# Designing a minibinder for a DUF7344 domain-containing protein

A tryptophan near the end of the chain is the most distinctive residue of this site on a DUF7344 domain-containing protein from Natrialbaceae. The mostly helical site also holds several leucines, a phenylalanine, two prolines and a scattering of polar and charged side chains.

Target sequence: MLDLTFQILSNKQRRQLLTKLLESRNDTGVCVPEEVVDEDQQLEEATLELRHRHLPLLEEAQFVEWNSSRHTVERGAKFGEIRPLLRLLTTNPHNLPGEWT

Starting binder, 84 residues: SEKKEELREEFKAARRLMKAMMRALRRRLRNVDDDDEEERRKLRAKIKNLKKLIRFALKIFINIFGDDDEEDREIIRAFRRLLN

A model of the two together, with the target as the first chain:
Amino acid sequence: MLDLTFQILSNKQRRQLLTKLLESRNDTGVCVPEEVVDEDQQLEEATLELRHRHLPLLEEAQFVEWNSSRHTVERGAKFGEIRPLLRLLTTNPHNLPGEWT
Amino acid sequence: SEKKEELREEFKAARRLMKAMMRALRRRLRNVDDDDEEERRKLRAKIKNLKKLIRFALKIFINIFGDDDEEDREIIRAFRRLLN
């Protein structure tokens, strides 16, 4: 559990998704991939990584609930456990240690 | 105020999570095979990175709350103990 939490939070893409969830009103979730992945030339690759690596890990840890048929992600049952650290990571993004940017 | 107290509680909760993460990493480091220098190096790097995050959190806390209140001084000391 705690090893999984460190693994999840050490990846920038997973933190960006969790930050989007933190900033949402939490009653509608976040649309994937549109609200998570930027419209750059890497969109297809980022979408595959989101679906096949990031969402399964986040779901396993219960930080998110993924509805693949509606293409939405909502806060999971254990999202509250990481909320304080996640909020801290997003408060002063310019001063984050390089490994956490 | 209520907002400031909520923020203080969030720092305390973040500290508790980082403490648990540090304990888990140190436990893994103790259990690495003597011959596995690569795994040992990776774990020491993770611990170093977590310490940087703890220092970042502590710096922010001091900026917001200072060290005038005994409760806040206790929180600062608790953060510093994680860096030992």

Every structure and every shift in binding described here comes from computation, and none has been checked by experiment. Each design adds mutations to the working design, the best binder so far, which at first is the starting one. Target residues are always identified as such; all others belong to the binder.

## Design 1

What does A13Q + R28Y + L53G do to the starting binder?

Result: Predicted affinity decreases sharply, and the mutations are dropped. Originally, A13 touches target P84, R28 meets target D3, and L53 rests against target L89 and W100. The mutant cannot be placed reliably. Glycine removes a hydrophobic side chain and tends to destabilize helices, making L53G a plausible but unproven cause.

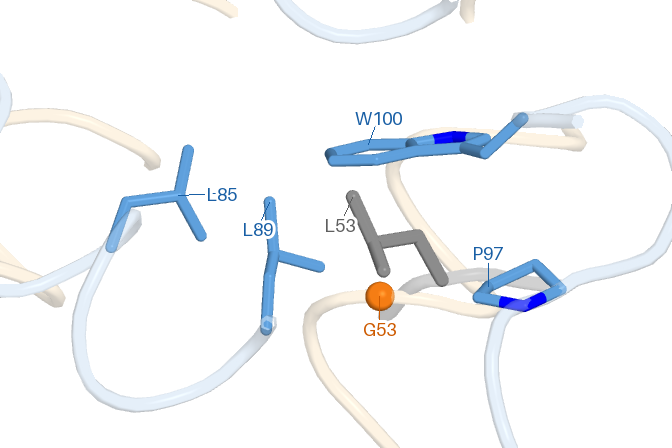
L53G beside target L85, L89, P97 and W100, with the old side chain in gray, the new in orange and target residues in blue. These views use one predicted model apiece and draw its polar contacts as dashes; a bond that most other predictions lack is treated as absent in the text.

## Design 2

How does D35S + K52A affect binding?

Result: The pair is predicted to strengthen binding and enters the working design. Loop position 35 makes no lasting target contact in either form. On helix 2, A52 still touches target P97 but gives up lysine's salt bridge to target E99. The contacts do not explain the gain, though alanine's preference for helices might contribute.

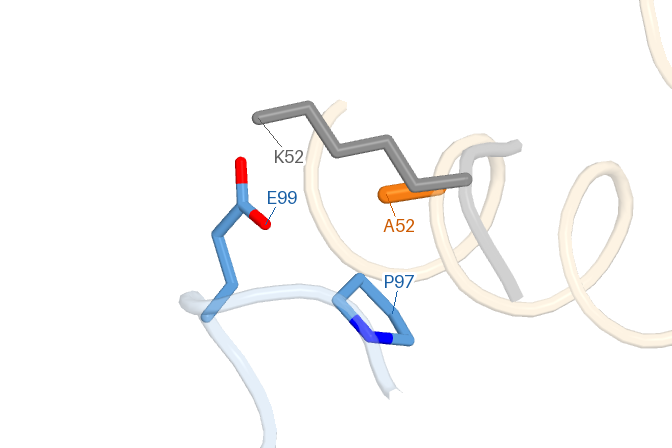
K52A with target P97 and E99.

## Design 3

What follows from M21Q + L25I + L53I?

Result: The combination is computed to be highly unfavorable and is discarded. Beforehand, M21 lies against target F6, L25 grazes target D3 and F6, and L53 contacts target L85, L89 and W100. No dependable binding arrangement emerges afterward. Polar glutamine may suit the aromatic ring poorly, and isoleucine, branching nearer the backbone than leucine, may fit these helices less well.

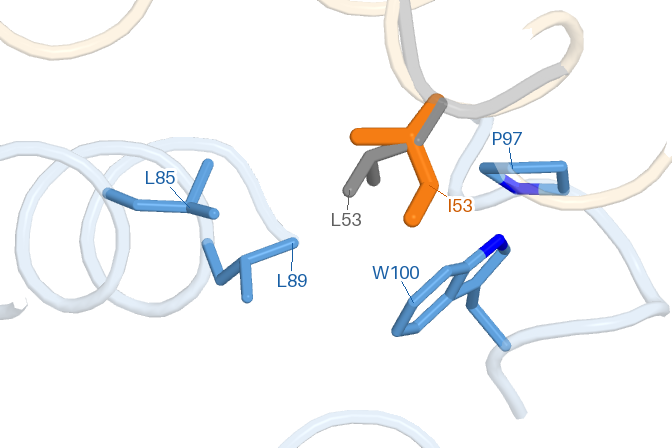
L53I laid onto the earlier design's pose, near target L85, L89, P97 and W100.

## Design 4

What happens when A24F puts an aromatic ring on helix 1?

Result: Predicted affinity decreases, so alanine stays. A24 only brushes target L2 and D3, whereas phenylalanine presses against both. More contact need not help: the ring may crowd this spot or shield the charged aspartate from water.

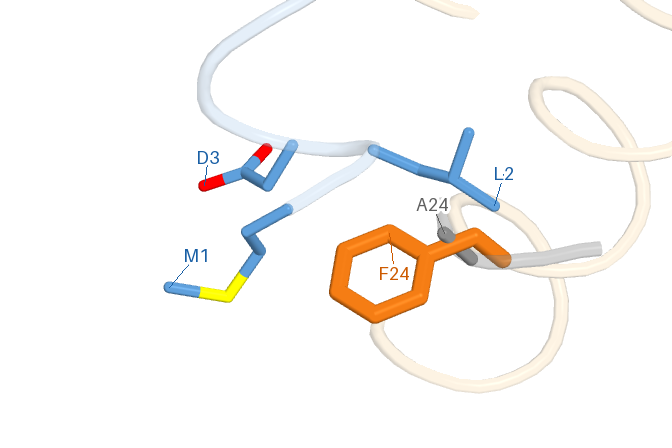
A24F next to target M1, L2 and D3.

## Design 5

How does the working design respond to E10R + L53H?

Result: The pair is predicted to weaken binding greatly and is rejected. E10 normally forms a salt bridge with target R87, while L53 sits among target L85, L89 and W100. The mutant's placement is too uncertain to assign contacts. Repulsion between arginines, a polar histidine in hydrophobic surroundings, or both could be responsible.

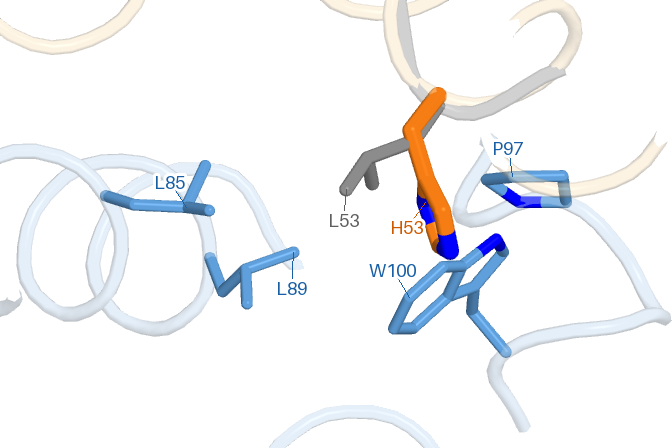
L53H overlaid on the earlier design's pose, with target L85, L89, P97 and W100.

## Design 6

What does R28Y do alone?

Result: Predicted affinity is essentially unchanged, and arginine is retained. Tyrosine loses the salt bridge to target D3 and finds no steady replacement, so that bridge appears dispensable. This also shifts suspicion in design 1 toward the other two mutations.

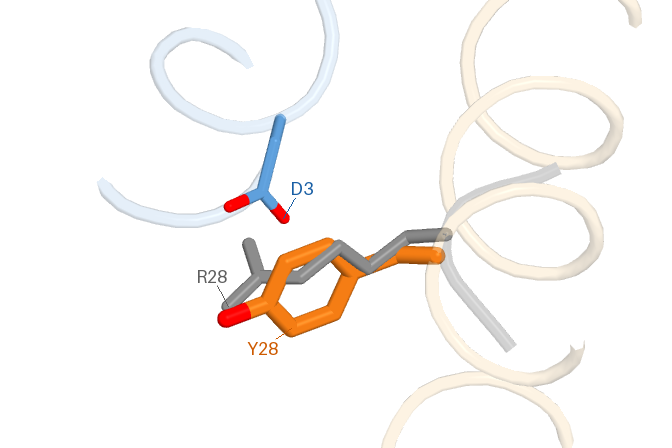
R28Y with target D3.

## Design 7

What is the effect of E10D + D33P + N49K?

Result: Predicted affinity increases, and all three mutations are carried forward. D10 preserves the salt bridge to target R87, and loop position 33 remains without steady contact. Like asparagine, K49 touches target E99 and hydrogen-bonds through its backbone to target W100. It also lies against target F6, S10 and W100 and hydrogen-bonds to the backbone of target E99.

Elsewhere, M21 gains target T5 and A14 loses target P84. Lysine's long carbon stem and hydrogen-bonding tip offer an attractive explanation, although its contribution is not isolated.

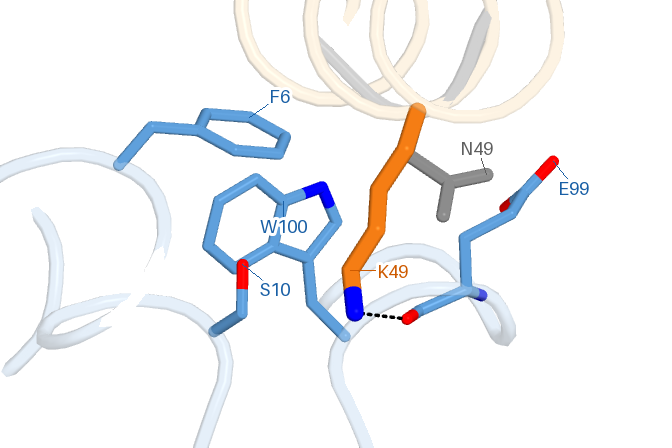
N49K among target F6, S10, E99 and W100.

## Design 8

Does exchanging aromatic residues with F56W matter?

Result: The exchange is computed to be favorable and joins the working design. On helix 2, phenylalanine contacts target N92, N95, L96 and P97. Tryptophan gives up target N95, keeps the others and reaches target L88 and L89, while D10 picks up target P84. The larger ring probably helps by covering more hydrophobic surface.

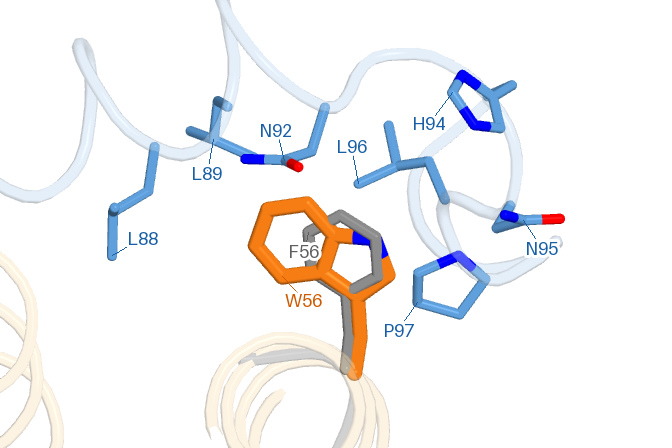
F56W with target residues including L88, L89, N92, L96 and P97.

## Design 9

How does K4R + A57V + I60Q fare?

Result: It is computed to be roughly neutral and is not adopted. Position 4 has no steady target contact before or after. V57 newly grazes target L85 and L88, Q60 meets target N92 more lightly than isoleucine does, and L53 loses target L85. These small changes may cancel, or each may matter little.

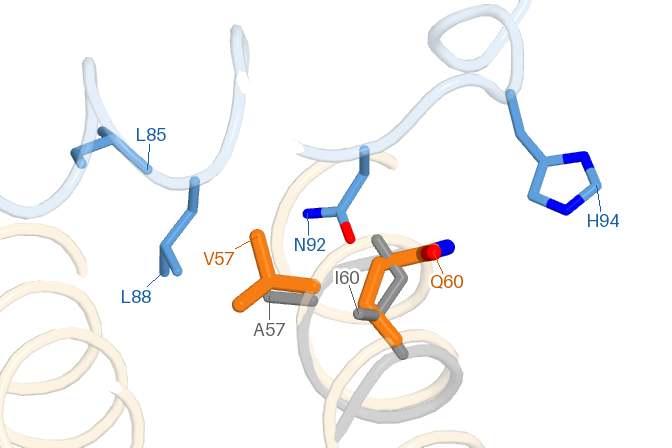
A57V + I60Q near target L85, L88, N92 and H94.

## Design 10

What about I60Q by itself?

Result: Predicted affinity holds about level, so I60 remains. Both side chains rest against target N92, suggesting that this contact with a polar loop residue does not require a hydrophobic partner.

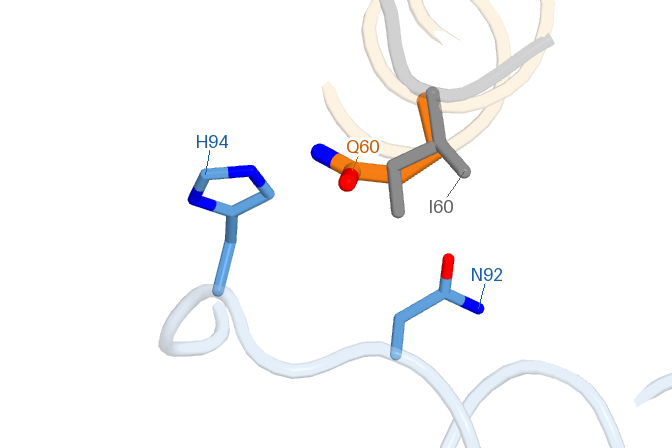
I60Q beside target N92 and H94.

## Design 11

What comes of R28T + K49M + L53F?

Result: The set is predicted to weaken binding and is left behind. T28 loses the salt bridge to target D3. M49 keeps lysine's neighbors, but its side chain cannot donate the hydrogen bonds that lysine now makes to the backbone of target S10 and E99. F53 adds target L89 and L96 to leucine's contacts, yet D10 loses target P84, M18 loses target L85 and W56 loses target L88.

Since the bridge seems dispensable in design 6, the missing hydrogen bonds or displacement by the bulkier ring are likelier causes.

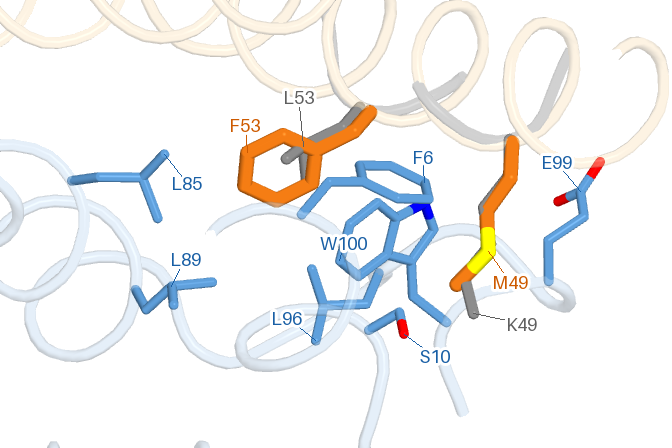
K49M + L53F with target F6, S10, L85, L89, L96, E99 and W100.

## Design 12

How does F11M + A13D + W56N change binding?

Result: Predicted affinity decreases steeply, and the working design stands. M11 only skims target L88, which phenylalanine contacts fully, and D13 puts a charge against target P84. N56 keeps target P97 and hydrogen-bonds to the backbone of target N95, but abandons target L88, L89, N92 and L96. Several other contacts rearrange. Stripping two aromatic rings from the target's leucines probably hurts, though the new charge may too.

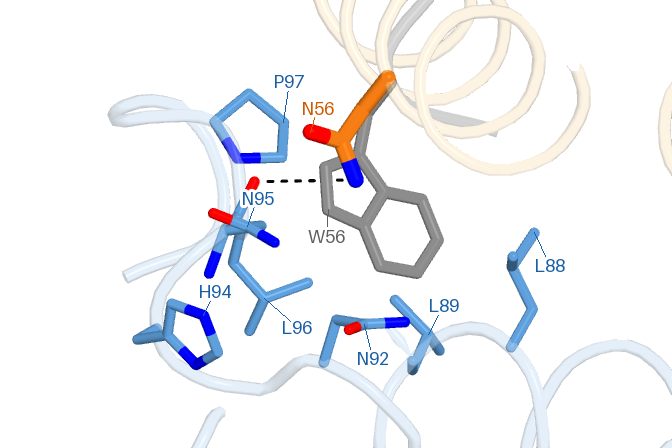
W56N with target residues including L88, L89, N95 and P97.

## Design 13

Does removing a charge with K48Q make a difference?

Result: The mutation is computed to be about neutral and is not kept. Neither residue at this helix 2 position engages the target steadily, which fits the lack of effect.

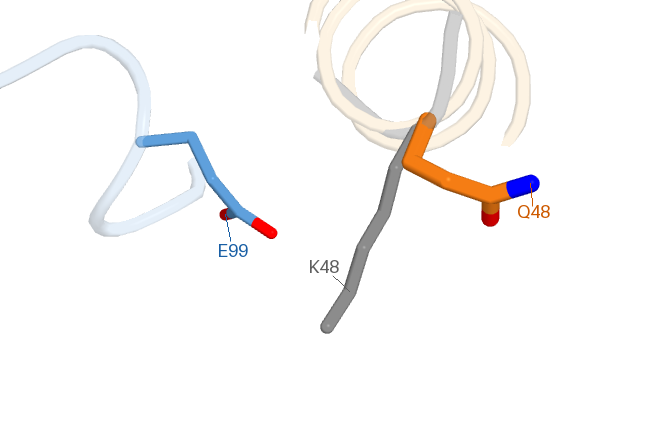
K48Q with target E99.

## Design 14

What does L17Q + L25G do on helix 1?

Result: The pair is computed to be strongly unfavorable and is dropped. L17 lies against target I82 and L85; glutamine instead hydrogen-bonds to the backbone of target E81 and L85. G25 loses leucine's contact with target F6 and scarcely reaches target L2. Although E6 gains a salt bridge to target R87, D10 loses target P84 and A20 loses target L2. Reduced hydrophobic packing and a helix loosened by glycine are both possible causes.

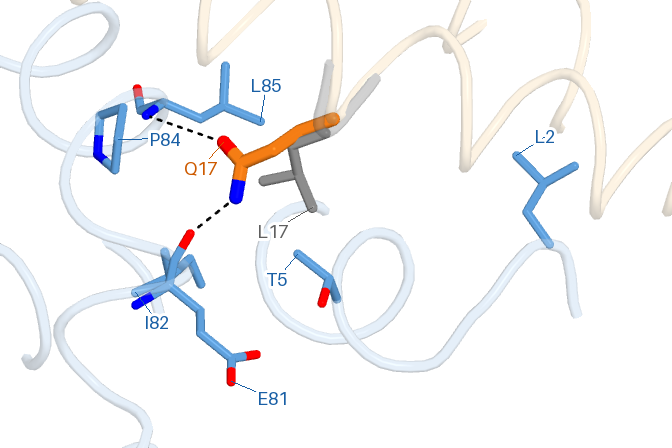
L17Q near target residues including E81, I82, P84 and L85.

## Design 15

How does K48Y compare with the working design?

Result: Predicted affinity hardly moves, and lysine stays. Tyrosine reaches target E99, whereas lysine has no steady partner, but laying a ring against a charged, flexible side chain apparently adds little.

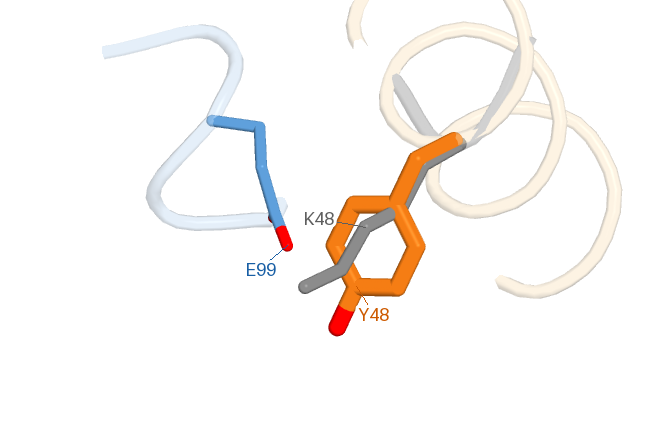
K48Y beside target E99.

## Design 16

What is the consequence of I60N?

Result: Binding is predicted to stay much the same, so the mutation is set aside. Asparagine maintains the contact with target N92, while A14 gains target L88 and M18 loses target L85. As with glutamine, position 60 appears to tolerate a polar amide.

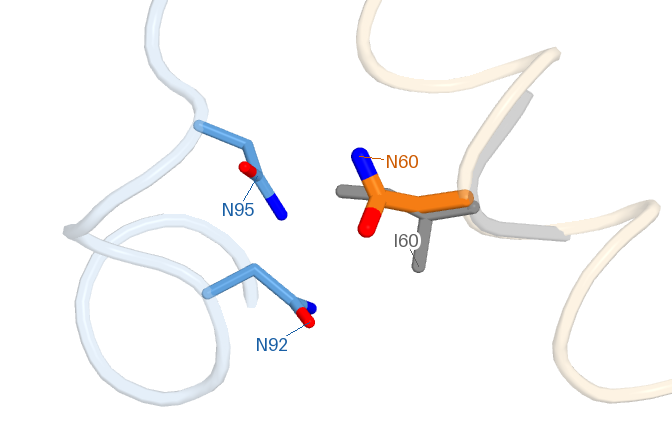
I60N with target N92 and N95.

## Design 17

What happens with D10N + L17T?

Result: The pair is computed to be nearly neutral and is not taken up. N10 loses the salt bridge but touches target P84 and R87, hydrogen-bonding to the former's backbone. T17 trades packing against target I82 and L85 for a hydrogen bond to the backbone of target E81. A14 gains target P84 and L88, M21 gains target L9, and A20 loses target L2.

Leucine at position 17 is therefore replaceable in this setting. The loss in design 14 may owe more to L25G, or to glutamine's length, than to polarity itself.

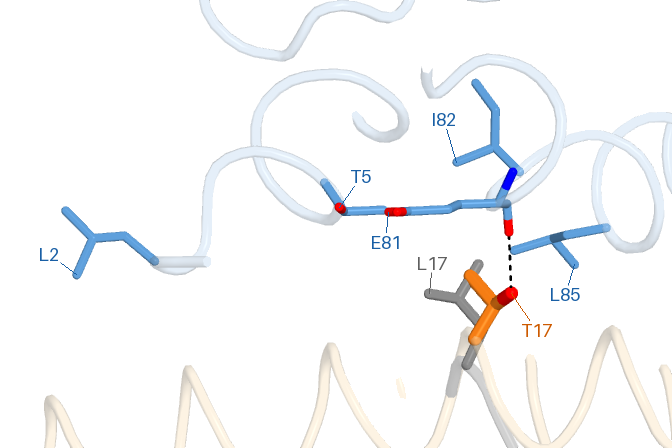
L17T near target L2, T5, E81, I82 and L85.

## The final design

The best binder is design 8, which carries E10D + D33P + D35S + N49K + K52A + F56W. Its predicted affinity is far higher than that of the starting binder, and its interface is modelled with confidence.

Final sequence: SEKKEELREDFKAARRLMKAMMRALRRRLRNVPDSDEEERRKLRAKIKKLKALIRWALKIFINIFGDDDEEDREIIRAFRRLLN

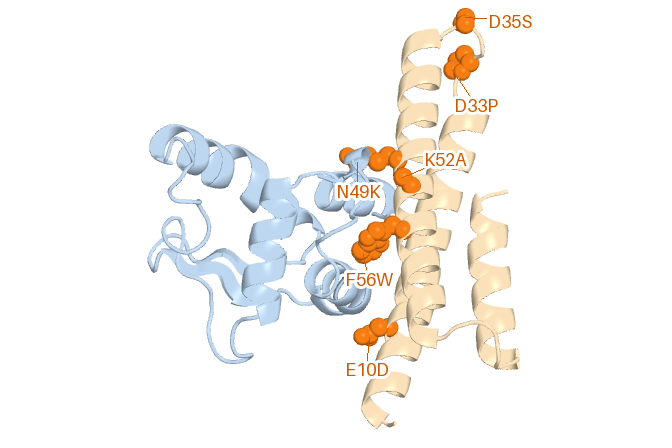
The whole final complex, with the target pale blue, the binder pale orange and side chains that differ from the start as orange spheres.

## What this target wants

The predictions favor two helices presenting a largely hydrophobic face. On helix 2, the clearest preference is tryptophan at position 56, spanning target L88, L89, N92, L96 and P97. Leucine appears to suit position 53, against target L85 and W100: every design replacing it has lower predicted affinity, though each carries other mutations. Lysine at 49, hydrogen-bonding to the backbone of target S10 and E99, and a small alanine at 52, beside target P97, are favored as parts of combinations.

On helix 1, the favored arrangement places F11 on target L88, L17 and M18 on target L85, and M21 and L25 on target F6. Position 10, facing target R87, accepts an acidic residue, or asparagine when paired with threonine at 17. Positions 28, 48 and 60 look tolerant, and no individual salt bridge appears essential.

The predictions argue against a bulky ring at 24 and, less directly, against glycine in the contacting helices, arginine opposite target R87, and removing the aromatic rings at 11 and 56 together.